A binder for this bacterial glutaredoxin domain-containing protein faces a mixed chemical problem. The site spans helix, strand and loop, with hydrophobic side chains lying beside charged ones, so a partner must cover nonpolar surface while compensating any polar groups it takes out of water. The binder here is a nanobody. All structures and binding effects described are computed predictions, not measurements.

Target sequence: MDYLVFTLPGCAKCDKIKDLLKARGFQAVEYDVSTKEGRNKIREYIKMLRRDSSGSVIIPTLIIEDNGQATAVLNSAEELDLWLKSRV

Starting nanobody: QVQLVESGGGLVQAGGSLRLSCAASGFTFSNGAFGWYRQAPGKQRELVAAIGRRGRTSYADFVEGRFTISRGNAKNTVYLQMNSLSVEDTAVYYCATLLLYPNPGTGFYWGQGTQVTVSS

The predicted pose of the binder on its target:
């Protein structure tokens, strides 16, 4: 399982999801979407991104991949917690 | 229109039992993972029990074997059987579903809650 987390500076929801990943011992690669590198990376997942009512991409976005195939797109620590507790 | 409607809450004496129901509509029920959550006044909302799409369950430590989550796929309903209730179980109980990529309606959805009050 590979964990890719897309974040912005100063994002409290981003901190909560990162803290949960760390507490569970997951090694996540963080991409800051305020940077060119982060924007280029998240674009690879453009068709999977969830958007709020204003049409903006929801941040944080956590993508969970198994052998290069995305199996989850999560946007909060609560979603991640349920995913972890309900897997299979 | 994903919709979750909780029922079965109420007032019960300590040591008693309640069965909560979460009726789901607006999505393919088998695509949802479900959780029961609770929130007591002045406390953070916390996961009580979770059930996966294939029926695997997990429980918070405080449940201590007293609660059972289940899903009735023919009735599009998730249940929480609550036994040996104590005053500390008093809270609003919420059902939530997580619909995972690539299923239609990917997202996280909440019911409106049902009050459980345990009296001595």
């Amino acid at each position: 399982m590979d964990y890719l987390v897309f974040t912005l500076p100063g994002c409290a929801k981003c901190d909560k999801i990162k803290d949960l990943l760390k507490a569970r011992g997951f090694q996540a690669v963080e991409y800051d979407v305020s940077t060119k590198e982060g924007r280029n990376k998240i674009r690879e997942y453009i068709k999977m991104l969830r958007r709020d009512s204003s049409g903006s991409v929801i941040i944080p976005t956590l993508i969970i991949e198994d052998n290069g195939q995305a199996t989850a797109v999560l946007n909060s620590a609560e979603e991640l917690d349920l995913w972890l507790k309900s897997r299979v | 229109q994903v919709q979750l409607v909780e029922s079965g809450g109420g007032l019960v004496q300590a040591g008693g039992s309640l069965r909560l129901s979460c009726a789901a509509s607006g999505f393919t029920f088998s695509n949802g993972a479900f959780g029961w959550y609770r929130q007591a006044p002045g406390k953070q909302r916390e996961l009580v029990a979770a059930i996966g799409r294939r029926g695997r369950t997990s429980y918070a430590d405080f449940v201590e074997g007293r609660f059972t989550i289940s899903r009735g796929n023919a009735k599009n309903t998730v249940y929480l059987q609550m036994n040996s209730l104590s005053v500390e179980d008093t809270a609003v109980y919420y059902c939530a579903t997580l619909l995972l990529y690539p299923n239609p309606g990917t997202g996280f959805y909440w019911g409106q809650g049902t009050q459980v009050t345990v009296s001595s």

Residues are numbered sequentially along each chain, not by an antibody scheme. Each mutant is made from, and compared with, the best design so far, called the incumbent.

The R56K mutant is predicted to bind about as well as the starting design. In the binder's CDR2, Arg56 rests against target Val88. Lysine keeps that contact and the positive charge and also reaches target Arg87, while binder Arg54 loses its contact with Val88. The exchange appears even, and Arg56 stays.

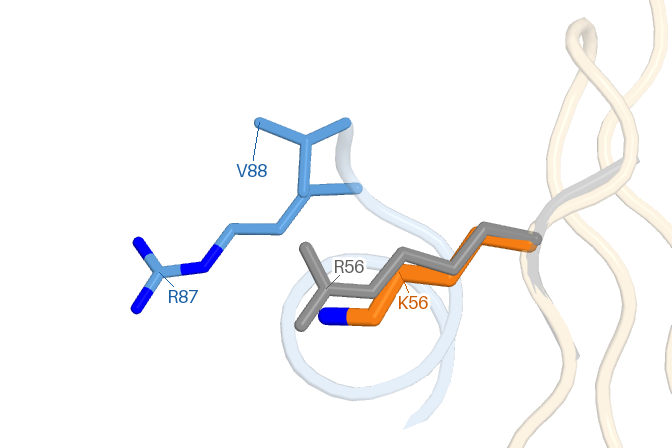
R56K beside target Arg87 and Val88, with the old side chain gray, the new one orange and target residues blue. The close-ups each come from a single predicted structure, whose polar contacts are dashed; the text follows the consensus of the predictions, so the two can differ.

The binder bearing P104G is predicted to engage the target more tightly than the incumbent does. Pro104, in CDR3, has no stable contact, whereas Gly104 forms a main-chain hydrogen bond with Ala72 in a target strand. Glycine has the amide hydrogen that proline lacks and far more torsional freedom, either of which could permit this pairing.

Elsewhere, binder Tyr37 gains a hydrogen bond to the backbone of target Glu78, and binder Leu47 meets target Asp81. Against this, binder Arg45 loses its salt bridge to Glu78, binder Arg54 and Arg56 leave target Val88, and Arg56 approaches the like charge of target Arg87. P104G is carried forward.

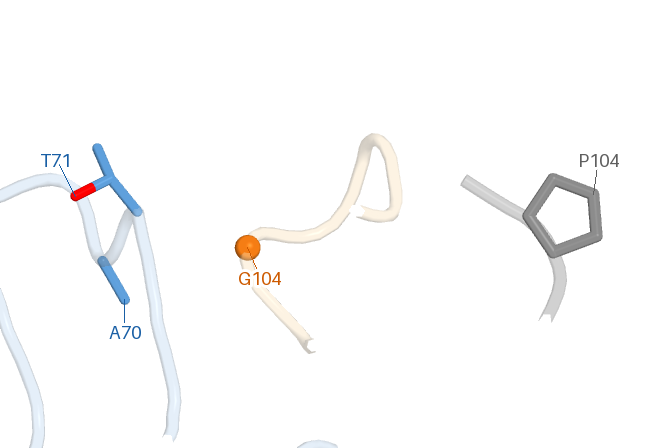
P104G near target Ala70 and Thr71, with the old binder superimposed on the new pose.

For the G104R mutant, we would expect binding to be far weaker than the incumbent's. The backbone bond to target Ala72 disappears, and the arginine only grazes target Met48. Binder Leu98 also loses contact with target Leu74. A large side chain probably keeps the loop from lying against the strand.

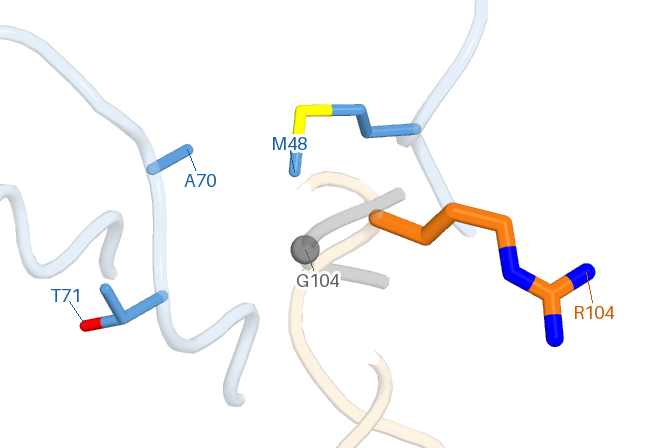
G104R with target Met48, Ala70 and Thr71.

Modeling suggests that F108L greatly loosens binding relative to the incumbent. Phe108, in CDR3, lies against Glu79 in a target helix, a reminder that even a charged residue offers methylene groups for packing. The mutant cannot be placed reliably on the target, so its contacts are unknown. Leucine preserves hydrophobicity but may lack the reach and flat face of the ring.

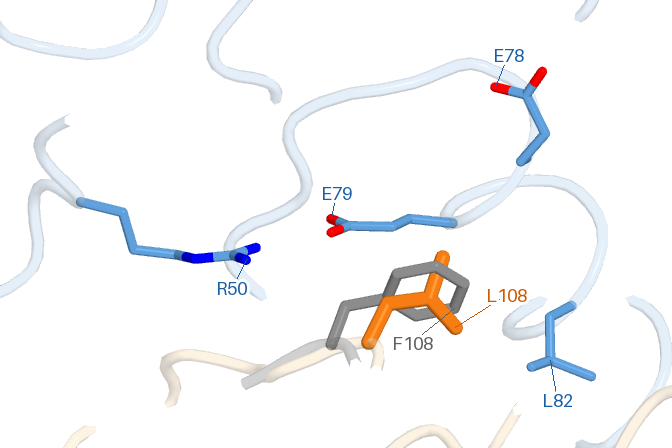
F108L with target Arg50, Glu78, Glu79 and Leu82.

Introducing T106Q into the binder sharply lowers its predicted affinity. Thr106, in CDR3, hydrogen-bonds to target Arg50 through both backbone and side chain, bonds to the backbone of target Val73 and sits against target Ala72. With glutamine, no dependable binding geometry emerges. Its polar group lies farther from the main chain and presumably cannot replace the short threonine hydroxyl.

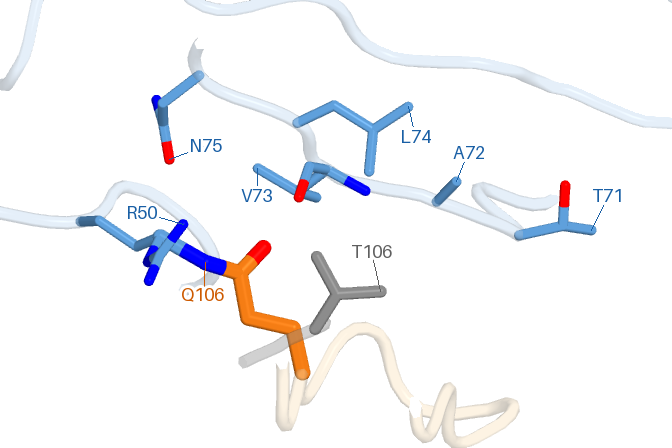
T106Q with target Arg50 and the segment from Thr71 to Asn75.

The G104M mutant is expected to bind much less avidly than the incumbent. Like arginine, methionine forfeits the bond to target Ala72 and merely brushes target Met48. Binder Ser58 and Leu100 also lose their packing on target Lys85 and Val88, respectively. Since charged and neutral replacements both fare badly, the likelier cause is bulk or lost backbone freedom. Gly104 stays.

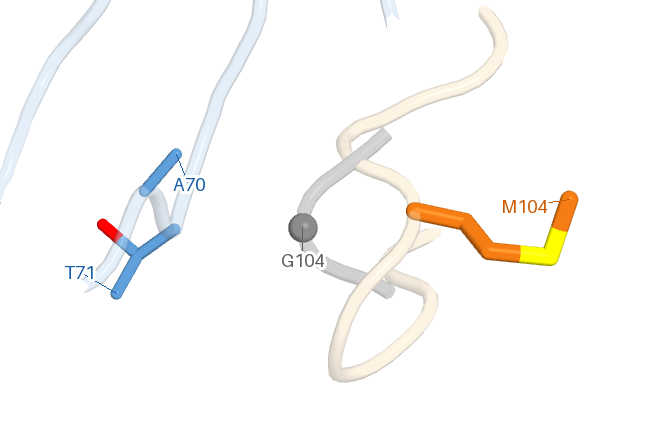
G104M beside target Ala70 and Thr71.

The binder bearing T106S is predicted to engage the target less tightly than the incumbent does. Serine keeps the hydrogen bond to the backbone of target Val73, but loses the bonds to target Arg50 and the packing on target Ala72. Binder Leu98 and Leu100 shed contacts too, and a restored salt bridge from binder Arg45 to target Glu78 does not compensate. Threonine's methyl group probably supplies packing and helps orient the hydroxyl.

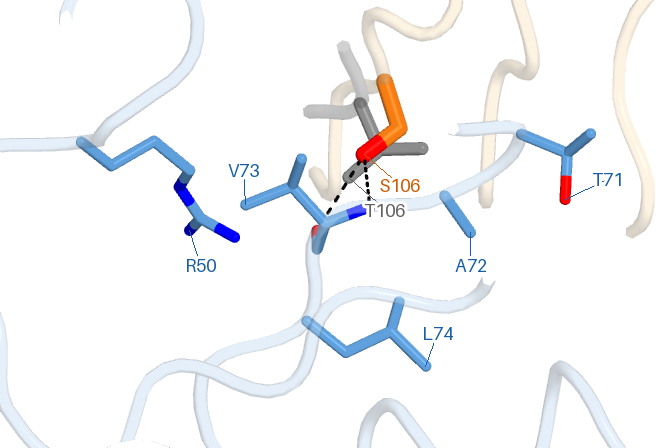
T106S with target Arg50 and the segment from Thr71 to Leu74.

For the F34L mutant, we would expect much weaker binding than the incumbent's. Either residue at this CDR1 position makes only marginal contact with target Leu82, so direct contact does not explain the drop. However, binder Thr106 loses its backbone bond to target Arg50, and binder Leu100 leaves target Val88. The phenyl ring may support CDR3 from within the nanobody.

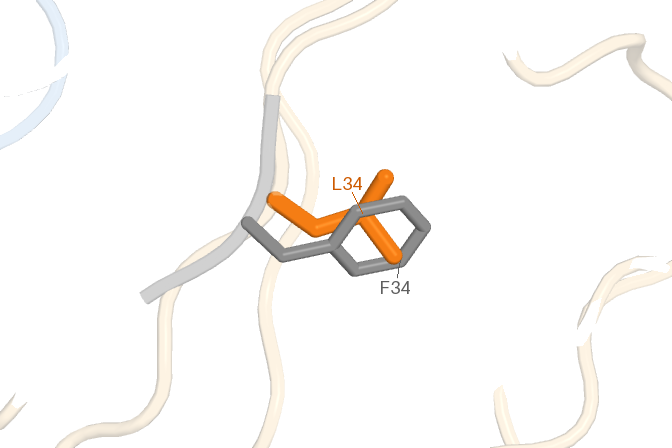
F34L, with no target residue near enough to be drawn.

The modeled complex suggests that N103F loosens binding relative to the incumbent. Asn103, in CDR3, skims target Met48 and Ala70, and phenylalanine skims only Met48. Binder Arg56 regains target Val88, but binder Leu98 and Leu100 lose their hold on target Leu74 and Val88. The ring apparently finds no pocket and may disturb the loop.

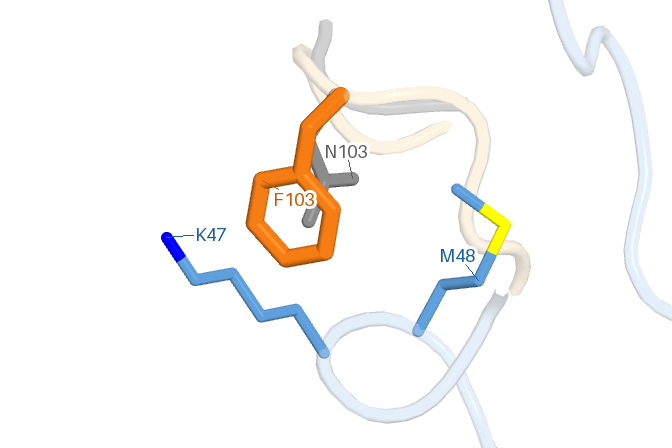
N103F near target Lys47 and Met48.

Introducing F108Y greatly lowers the binder's computed affinity. Where Phe108 rests on target Glu79, the tyrosine mutant yields no trustworthy complex. The added hydroxyl might crowd the interface or be buried without a partner. Together with F108L, this suggests a close requirement for phenylalanine's shape.

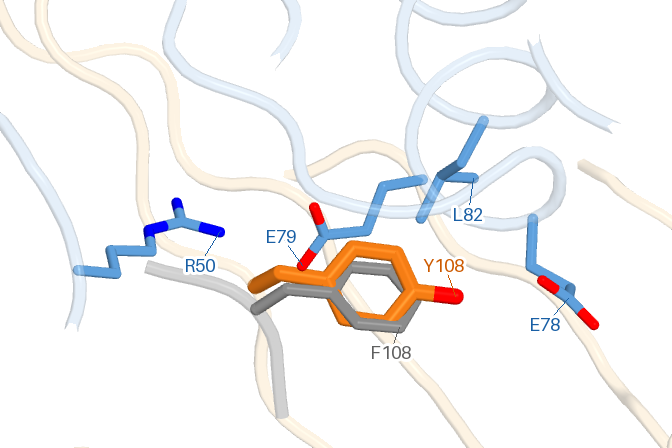
F108Y with target Arg50, Glu78, Glu79 and Leu82.

The S58G mutant is predicted to bind more avidly than the incumbent. Ser58, in CDR2, leans on target Lys85, whereas Gly58 forms a backbone-to-backbone hydrogen bond with it. Binder Gly52 gains a similar bond with target Ser86. Removing the side chain plausibly lets CDR2 settle closer to the end of this helix. S58G joins P104G in the incumbent.

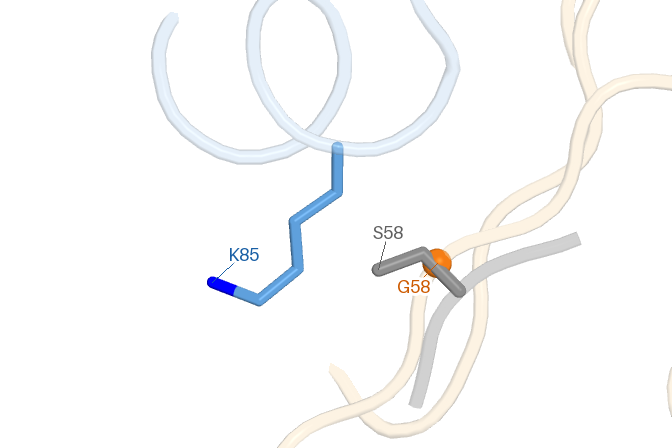
S58G beside target Lys85.

The binder bearing Y59R is predicted to engage the target about as tightly as the incumbent does. Both residues at this CDR2 position scarcely reach target Lys85. The bond between binder Gly58 and Lys85 is lost without evident cost, which cautions against attributing the benefit of S58G to that bond alone. Tyr59 is retained.

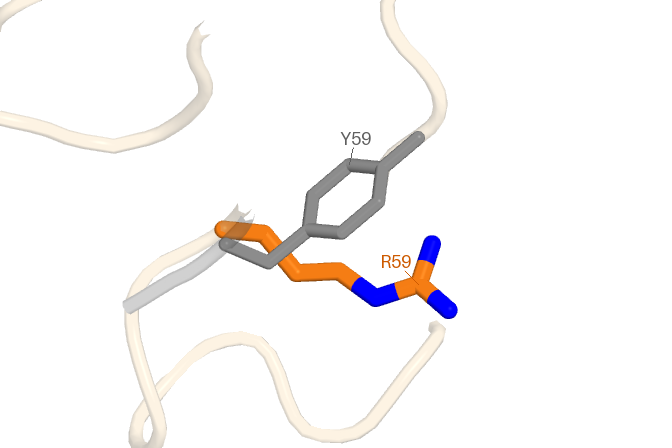
Y59R, with no target residue close enough to appear.

For the L100F mutant, we would expect stronger binding than the incumbent's. Both side chains at this CDR3 position lie against target Val88, but the larger ring may cover it more fully. The backbone bond from binder Gly104 to target Ala72, not steadily present in the incumbent after S58G, also returns, suggesting a better-seated loop. L100F is carried forward.

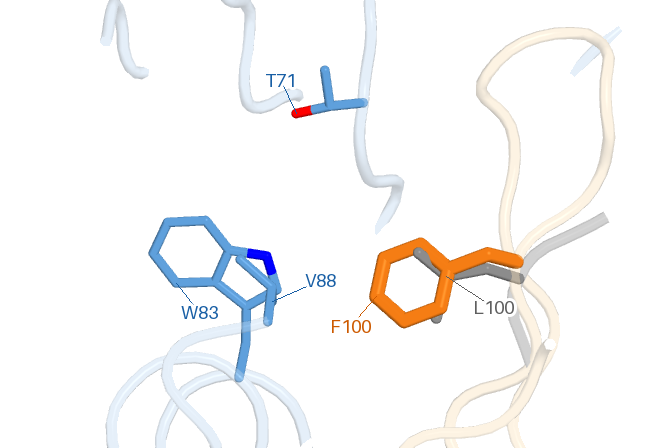
L100F with target Thr71, Trp83 and Val88.

The modeled complex suggests that G107W weakens binding relative to the incumbent. Gly107, in CDR3, has only a glancing contact with target Arg50, while tryptophan packs against it. The contacts therefore do not account for the loss. One possibility is that the loop needs glycine's flexibility between Thr106 and Phe108.

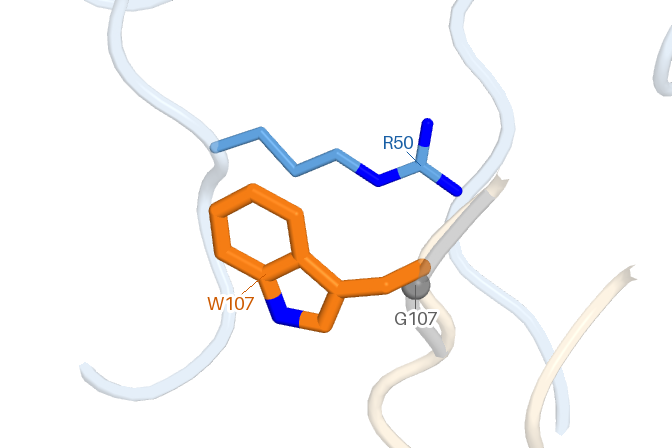
G107W beside target Arg50.

Introducing L98K steeply lowers predicted affinity. Leu98, in CDR3, nestles against target Leu74 and Trp83, and the lysine mutant has no well-defined placement. Burying an ammonium group against these hydrophobic residues would probably carry a heavy desolvation cost.

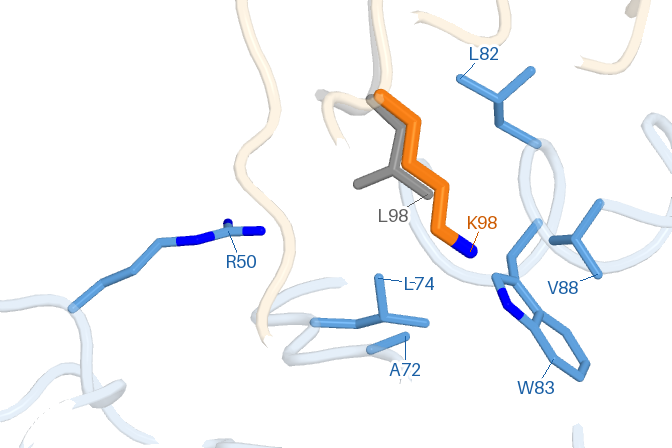
L98K superimposed on the earlier design's pose, with target residues including Leu74, Leu82 and Trp83.

The F34I mutant is expected to bind far less avidly than the incumbent. Binder Phe34 hardly touches target Leu82, yet with isoleucine the complex can no longer be modeled with confidence. As with F34L, a smaller aliphatic residue fails to replace the ring, consistent with a structural role inside the binder.

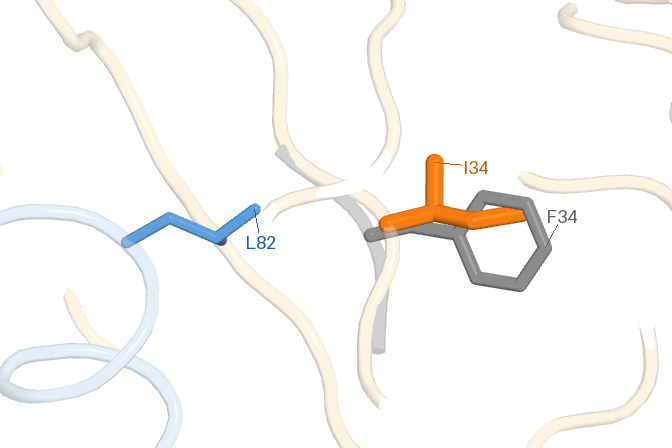
F34I superimposed on the earlier design's pose, with target Leu82.

The best design overall carries the mutations S58G, L100F and P104G. It is predicted to bind far better than the start, and its interface is modeled with confidence.

Final nanobody: QVQLVESGGGLVQAGGSLRLSCAASGFTFSNGAFGWYRQAPGKQRELVAAIGRRGRTGYADFVEGRFTISRGNAKNTVYLQMNSLSVEDTAVYYCATLLFYPNGGTGFYWGQGTQVTVSS

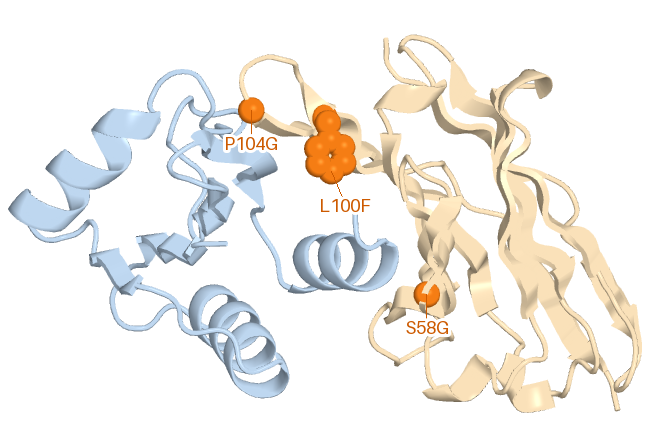
The final complex, with the target pale blue, the binder pale orange and side chains that differ from the start as orange spheres.

The predictions favor a binder that brings its backbone close to two parts of this target: Gly104 at the strand bearing target Ala72, and Gly58 at the helix bearing target Lys85. In CDR3, they favor the short, branched, hydroxyl-bearing Thr106 for target Arg50, Ala72 and Val73, nonpolar Leu98 for target Leu74 and Trp83, and phenyl rings at 100 and 108 for target Val88 and Glu79. Binder Tyr37, Arg45 and Trp110 surround target Glu78, and binder Leu47 and Ala50 cover target Lys85, although no mutant tests these positions. Binder Phe34 is best kept despite its minimal contact, while positions 56 and 59 tolerate the basic residues tried.

The predictions disfavor proline or long side chains at 104, large aromatics at 103 and 107, and lysine at 98. They also disfavor seemingly conservative replacements at 34, 106 and 108, where side-chain shape appears to matter as much as chemical class.